# Mutating a minibinder against a FeoA-like domain

The target was a FeoA-like domain-containing protein from an unclassified member of the Elusimicrobiota. FeoA proteins are associated with bacterial uptake of ferrous iron. The site comprised an exposed strand edge, a hydrophobic patch between helices and a serine-rich loop, and the binder had 81 residues. All structures and outcomes here were computed, not measured in the laboratory.

Target sequence: MIISLPNLAENKTAKVIKIEGGHGIQKKLETLGIRNDVKIKKMSSSAYSGPIIVNVGQTKIAIGKGIANKIIVEVTE

Starting binder: SEEELRAYKENQKVFPDSVLKKAVEKKYGKKVAEKVIELVRKLPGLYVAALEKAGLVKVIDPDFDKKRKKFNKKLKEIKNQ

Computed backbone of the complex, before any changes:
Amino acid sequence: MIISLPNLAENKTAKVIKIEGGHGIQKKLETLGIRNDVKIKKMSSSAYSGPIIVNVGQTKIAIGKGIANKIIVEVTE
Amino acid sequence: SEEELRAYKENQKVFPDSVLKKAVEKKYGKKVAEKVIELVRKLPGLYVAALEKAGLVKVIDPDFDKKRKKFNKKLKEIKNQ
């Protein structure tokens, strides 16, 4: 199942398929370890009014909704 | 706001107030940590900014500067007490 990151359920892990933003957004995400084929785990379901918190490896990253909408993932579990 | 309170409660599942308090205490001392916890309970929209300042999370959000600046101003006021 292929969805945007905000639609990933809490505590689910997904693989990054595509980042739909421009080169600047992709570079910033790559600096944090977020790129194609990387696994991301969604740590909170509170996508309504603030950043989404995810784990990438052992790092917790808060991703703003605008950027999170551009991260396309495939649910792995 | 109601949405900010909802987000605050969900983020506490990942970072309970005790975890934030200990991280702030390590950086700024117990008195500052107690006041920071009081602050984020009153202004739940500043919780993620507090987590970032405490080193618990990295933030990538182009619209986050206003919350970051607001939290940093309040933290400076707390530290100057």

Binder residues 58–60 paired with the target strand through backbone hydrogen bonds to Lys60, Ala62 and Gly64, while the binder's first helix lay along the serine-rich loop. Each variant was compared with the parent, the best design so far. Mutations always refer to the binder.

## Pro62Glu

Pro62, in the loop after the binder's strand, touched target Ile67. The variant ranked better and became the parent. Glu62 kept that contact, while binder Phe64 left target Pro51. The contacts did not explain the gain, although removing proline may have relaxed the loop.

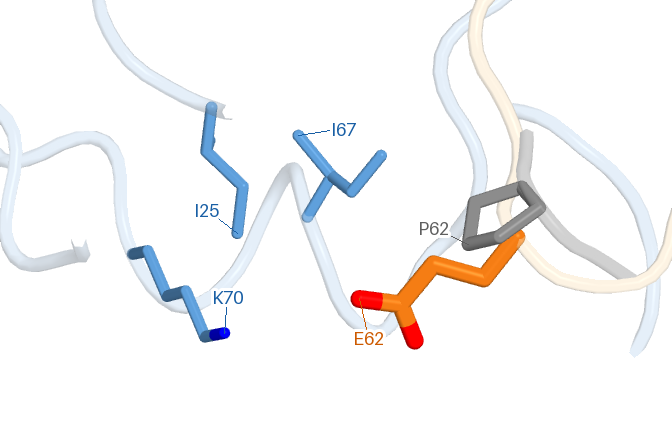
Pro62Glu beside target Ile25, Ile67 and Lys70, with the old side chain gray, the new one orange and target residues blue. Only one of the repeated predictions is pictured each time, with dashes for its possible hydrogen bonds; the text counts only contacts that most of the models share.

## Glu10Met

Binder Glu10, in the first helix, touched target Ser45 and lay near the like charge of target Glu10. Methionine left the ranking about the same. It met target Ser46 instead, and removing the apparent repulsion brought no evident benefit.

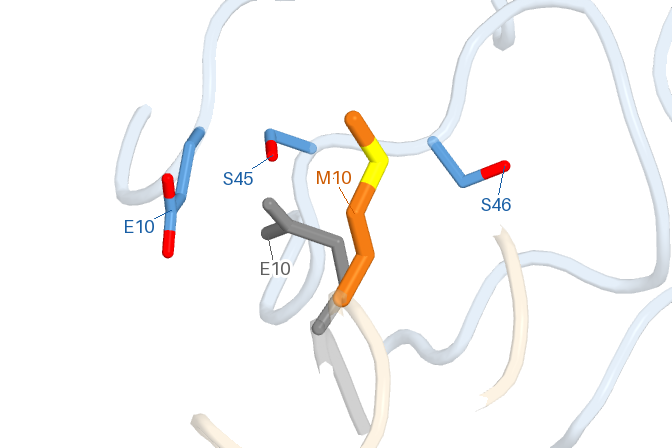
Glu10Met with target Glu10, Ser45 and Ser46.

## Asp61Ala

Asp61, just past the strand, rested against target Gly64. This variant ranked level with the parent. Alanine only grazed target Gly64 and Ile67, suggesting that the carboxylate had contributed little.

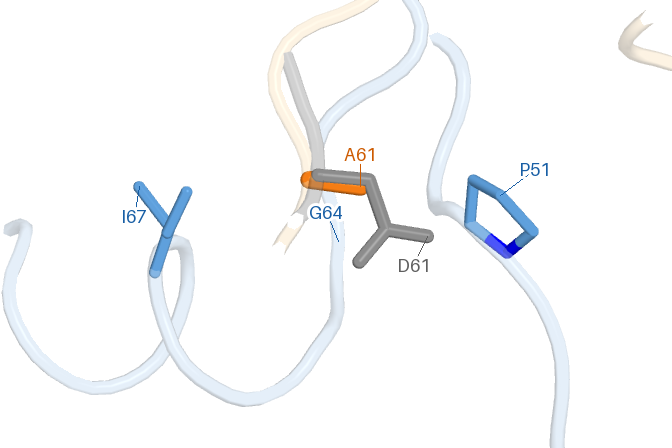
Asp61Ala with target Pro51, Gly64 and Ile67.

## Phe15Leu + Val59Ala

Phe15, following the first helix, contacted target Ile53 and Lys60, while Val59 in the strand brushed target Ala62. The pair ranked worse. Ala59 still brushed Ala62, but Leu15 had no lasting contact. The binder shifted, parting its Arg6 from target Tyr48 and its Asn11 from target Ser44. Lost hydrophobic bulk was a plausible cause, though neither mutation was tested alone.

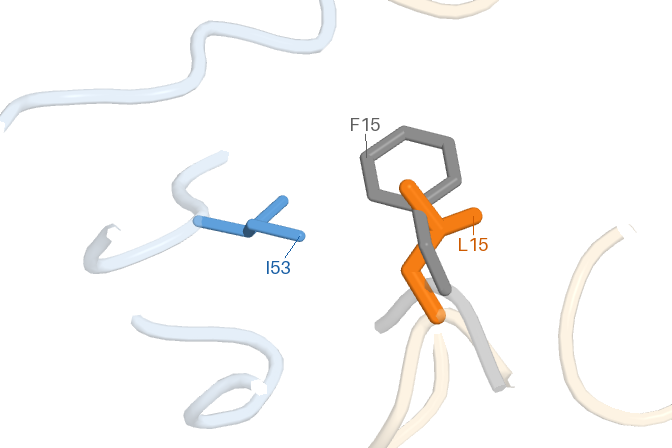
Phe15Leu near target Ile53, with the old binder superimposed on the new pose.

## Arg6Asp

Arg6, in the first helix, lay against target Ala47 and Tyr48. Reversing its charge scarcely changed the ranking. The short aspartate made no consistent target contact, so the arginine's packing appeared dispensable.

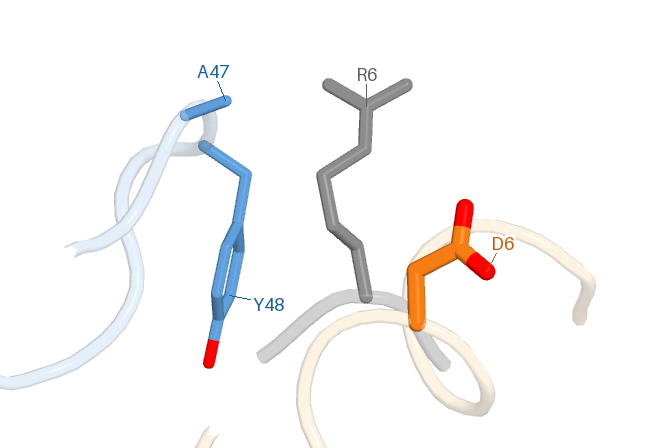
Arg6Asp with target Ala47 and Tyr48.

## Ile60Asp

Ile60 projected from the binder's strand among target Lys28, Leu29, Leu32, Ile63 and Ile67, and its backbone hydrogen-bonded to target Ala62 and Gly64. The variant ranked far worse, and the model could not place it reliably. Burying a carboxylate among hydrophobic side chains strips away water without replacing its hydrogen bonds, which probably accounted for the loss.

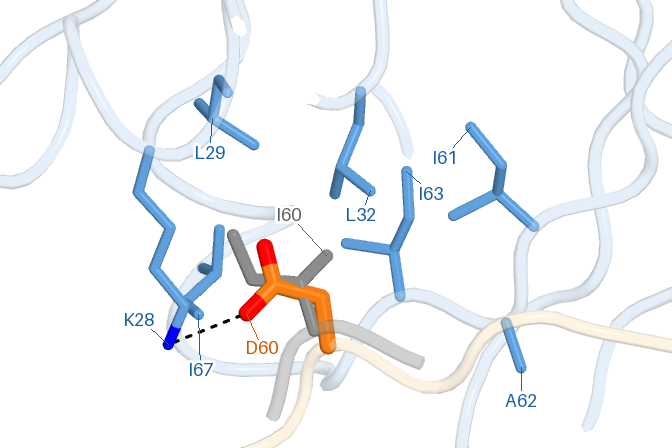
Ile60Asp amid target Lys28, Leu29, Leu32, Ile63 and Ile67.

## Glu3Gln

Glu3, near the start of the first helix, touched target Tyr48. The amide ranked about as well as the acid. Gln3 contacted target Ser49, and the salt bridge from binder Lys13 to target Glu10 disappeared. Neither that bridge nor the charge at position 3 seemed essential.

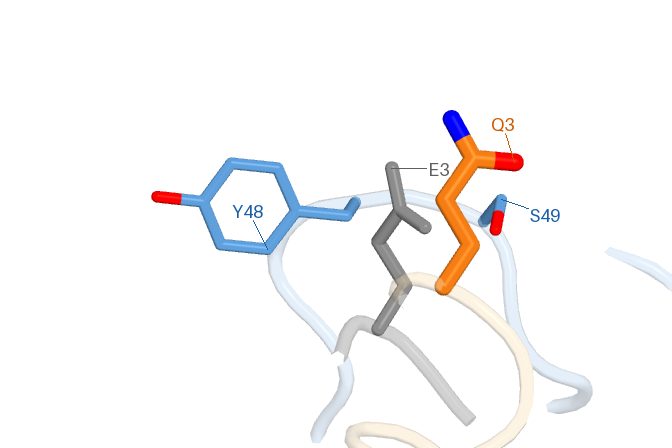
Glu3Gln with target Tyr48 and Ser49.

## Val48Trp

Val48, in the fourth helix, contacted target Pro51. Tryptophan produced no clear change in rank. Its ring reached target Ile53 and Ala62 as well, but binder Asn11 lost its hydrogen bond to target Ser44, and binder Phe15 left Ile53. The gains and losses may have cancelled.

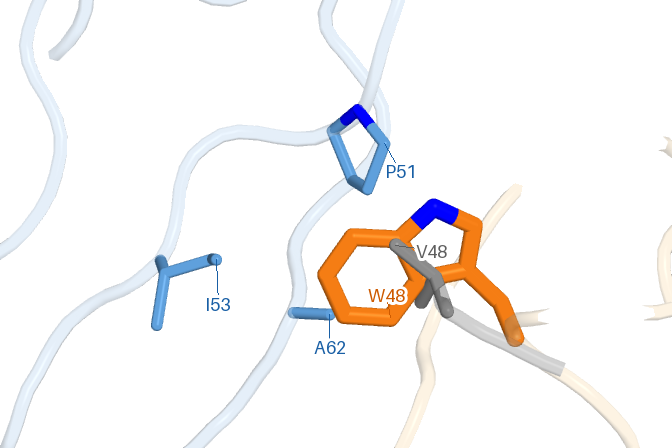
Val48Trp with target Pro51, Ile53 and Ala62.

## Asn11Tyr

Asn11, in the first helix, hydrogen-bonded to target Ser44 and touched target Ile53. This variant ranked far better and became the parent. Tyr11 packed against both Pro51 and Ile53 of the target and hydrogen-bonded to the Pro51 backbone, while the salt bridge of binder Lys13 was lost. Tyrosine probably suited the spot because its ring could cover nonpolar surface while its hydroxyl satisfied a backbone group.

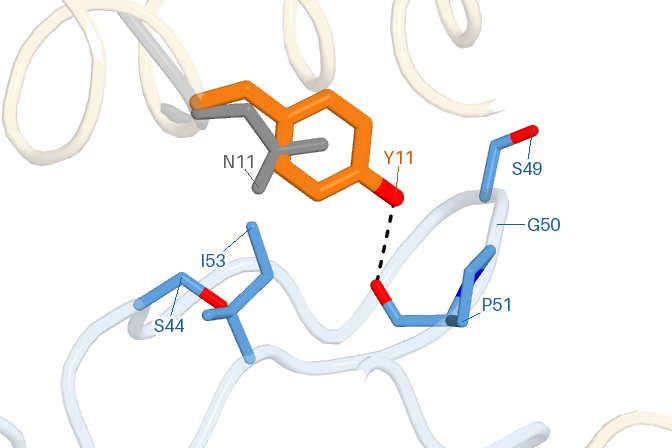
Asn11Tyr with target Ser44, Ser49, Gly50, Pro51 and Ile53.

## Ile60Phe

Ile60 still occupied the hydrophobic patch around target Leu29, Leu32 and Ile63. With phenylalanine, the ranking held about steady. The ring kept the backbone pairing and the contacts with target Lys28, Leu29, Leu32 and Ile67, though not Ile63. The patch apparently accepted more than one nonpolar shape.

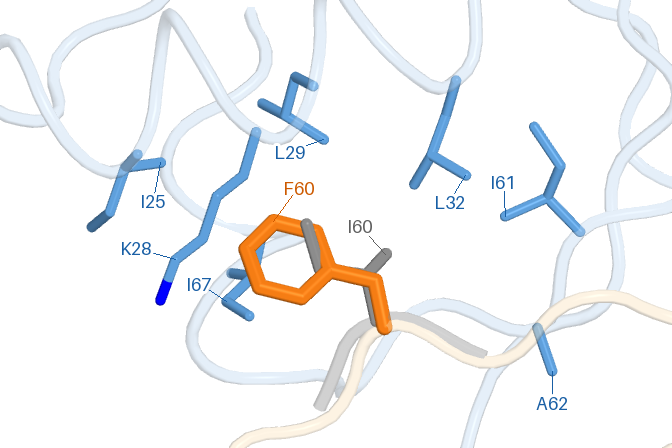
Ile60Phe amid target Ile25, Lys28, Leu29, Leu32 and Ile67.

## Glu10Tyr

Binder Glu10 remained close to target Glu10. Tyrosine at this position ranked worse. It contacted target Ser45, and binder Lys13 regained its salt bridge, so the contacts offered no explanation for the decline.

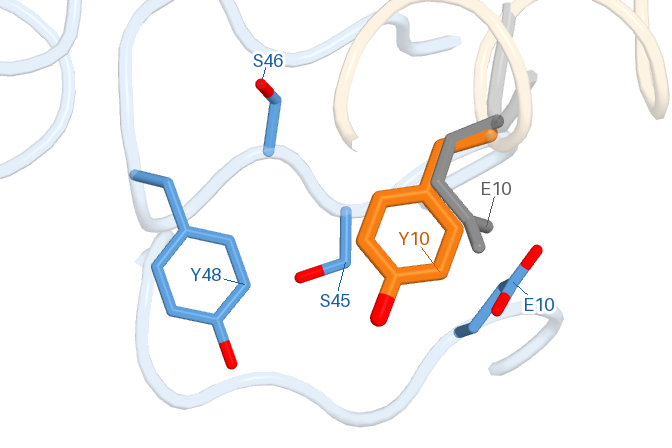
Glu10Tyr with target Glu10, Ser45, Ser46 and Tyr48.

## Glu10Asp

The same binder glutamate, facing its counterpart on the target, was shortened by one carbon. The variant ranked alongside the parent. Asp10 touched target Tyr48 and no longer lay near the like charge, again suggesting that the repulsion cost little.

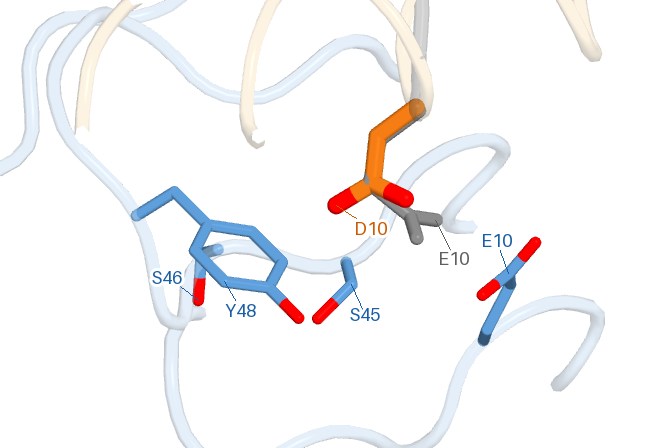
Glu10Asp with target Glu10, Ser45, Ser46 and Tyr48.

## Arg6Lys + Tyr8Lys

In the parent's first helix, Arg6 only skimmed target Tyr48, and Tyr8 had no regular target contact. Together the mutations ranked better, giving a new parent. Lys6 settled against Tyr48, while Lys8 stayed clear of the target. Binder Glu3 gained a hydrogen bond to the backbone of target Ser49, and binder Glu10 met target Ser45. The helix may have seated better, but neither mutation could be credited alone.

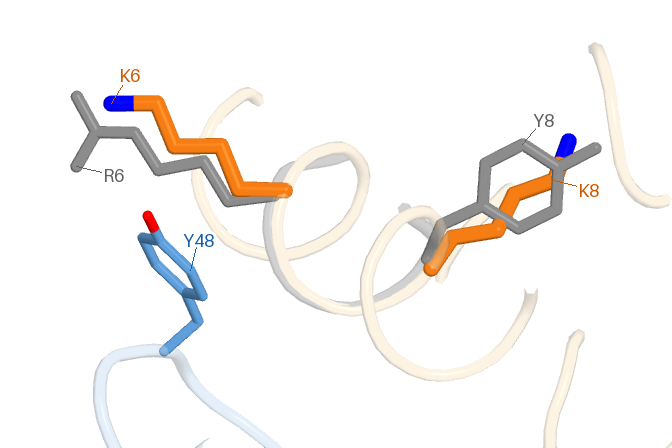
Arg6Lys + Tyr8Lys with target Tyr48.

## Val14Ile

Val14, at the end of the first helix, touched target Met43 and Lys60. Adding a carbon made no appreciable difference to the rank. Ile14 also reached target Ser44 and Ile53, but binder Glu3 lost its hydrogen bond and binder Tyr11 lost its packing against target Pro51. As at position 48, extra bulk seemed to trade one contact for another.

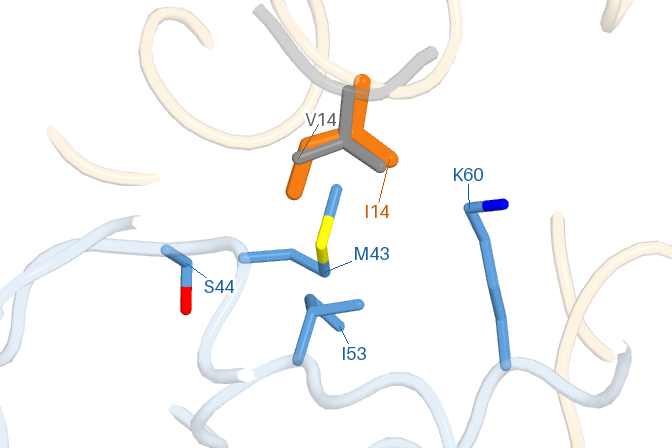
Val14Ile with target Met43, Ser44, Ile53 and Lys60.

## Glu3Ser

Glu3 hydrogen-bonded to the backbone of target Ser49. Serine ranked much the same. It bonded to both the backbone and the side chain of Ser49, but such exposed hydrogen bonds compete with water and may have added little.

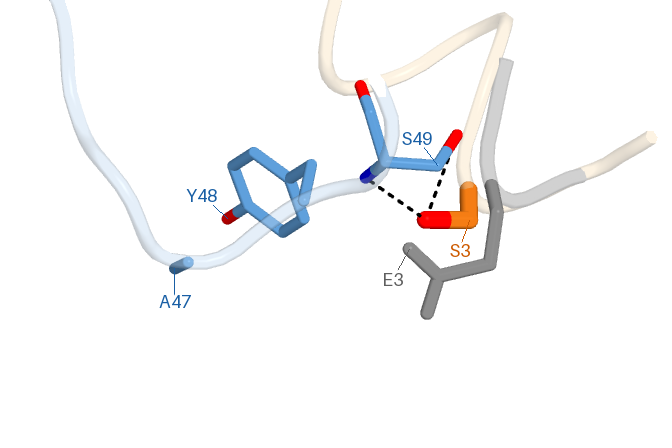
Glu3Ser with target Ala47, Tyr48 and Ser49.

## Glu4Gly + Glu10Lys

Binder Glu4 lightly touched target Ser49, while binder Glu10 contacted target Ser45 and Tyr48, near target Glu10. The combination ranked worse. Lys10 formed a salt bridge with target Glu10 and binder Phe15 returned to target Ile53, but Gly4 had no stable contact and binder Glu3 lost its hydrogen bond. Glycine may have loosened the helix, or lysine may have fitted the target loop poorly; the two effects were not separated.

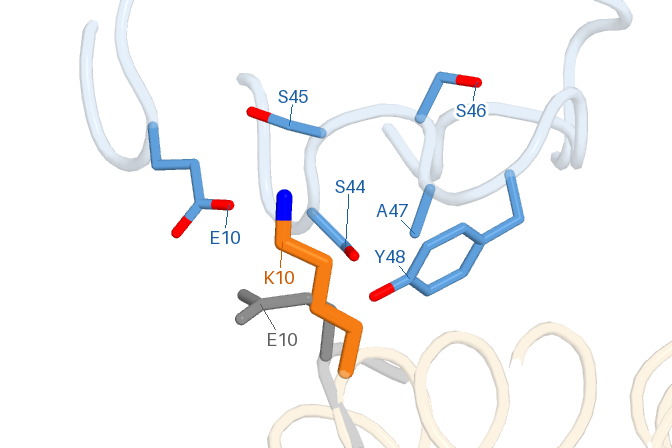
Glu10Lys with target Glu10 and the loop from Ser44 to Tyr48.

## Ile60Asp in a later parent

Ile60, still nestled in the target's hydrophobic patch, was replaced by aspartate again, now alongside Lys6, Lys8 and Tyr11. The variant ranked worse. This time the backbone pairing survived, but Asp60 retained only target Leu32 from the patch, and binder Val59 left target Ala62. Binder Glu3 and Phe15 gained contacts with target Ser49 and Ile53, respectively. The remodelled first helix may have held the binder in place, while the charge still suited the patch poorly.

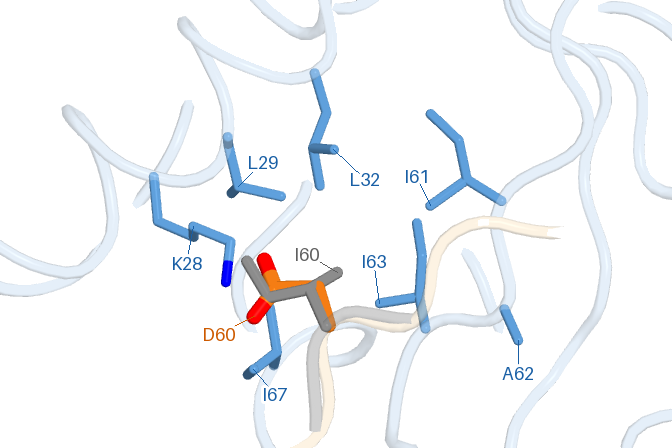
Ile60Asp in the later parent, amid target Lys28, Leu29, Leu32, Ile63 and Ile67.

## The resulting design

The best design carried Arg6Lys + Tyr8Lys + Asn11Tyr + Pro62Glu. It ranked far better than the starting binder, and its interface was predicted with confidence.

Final binder: SEEELKAKKEYQKVFPDSVLKKAVEKKYGKKVAEKVIELVRKLPGLYVAALEKAGLVKVIDEDFDKKRKKFNKKLKEIKNQ

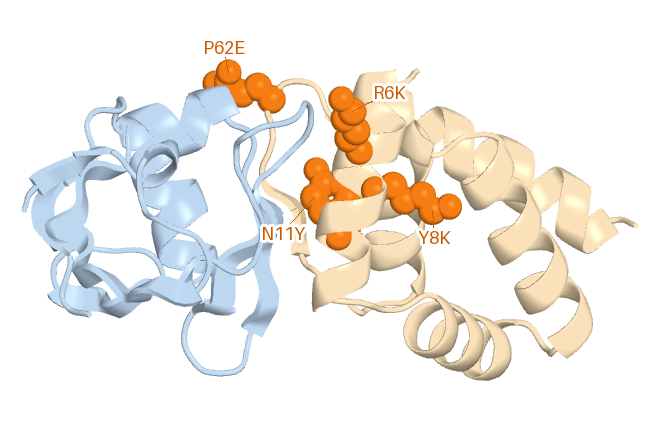
The final complex, with the target pale blue, the binder pale orange and the mutated side chains as orange spheres.

## What the predictions favored

The predictions favored a binder strand at positions 58–60 paired with the target's edge, with a hydrophobic side chain at 60 facing target Leu29, Leu32 and Ile67. Isoleucine and phenylalanine both served there, whereas aspartate ranked worse in both parents. The other key position was binder 11, where tyrosine combined packing against target Pro51 and Ile53 with a hydrogen bond to the target backbone.

Around these anchors, the binder did better with glutamate than proline at 62, and with the lysine pair at 6 and 8. Valine sufficed at 14 and 48, and positions 3 and 61 tolerated the replacements tried. Changes to avoid, besides an acid at 60, were Phe15Leu + Val59Ala, Glu10Tyr and Glu4Gly + Glu10Lys. Relieving the like-charge pairing with target Glu10 never improved the ranking, so predicted binding appeared to depend more on well-placed nonpolar surface and backbone hydrogen bonds than on matching exposed charges.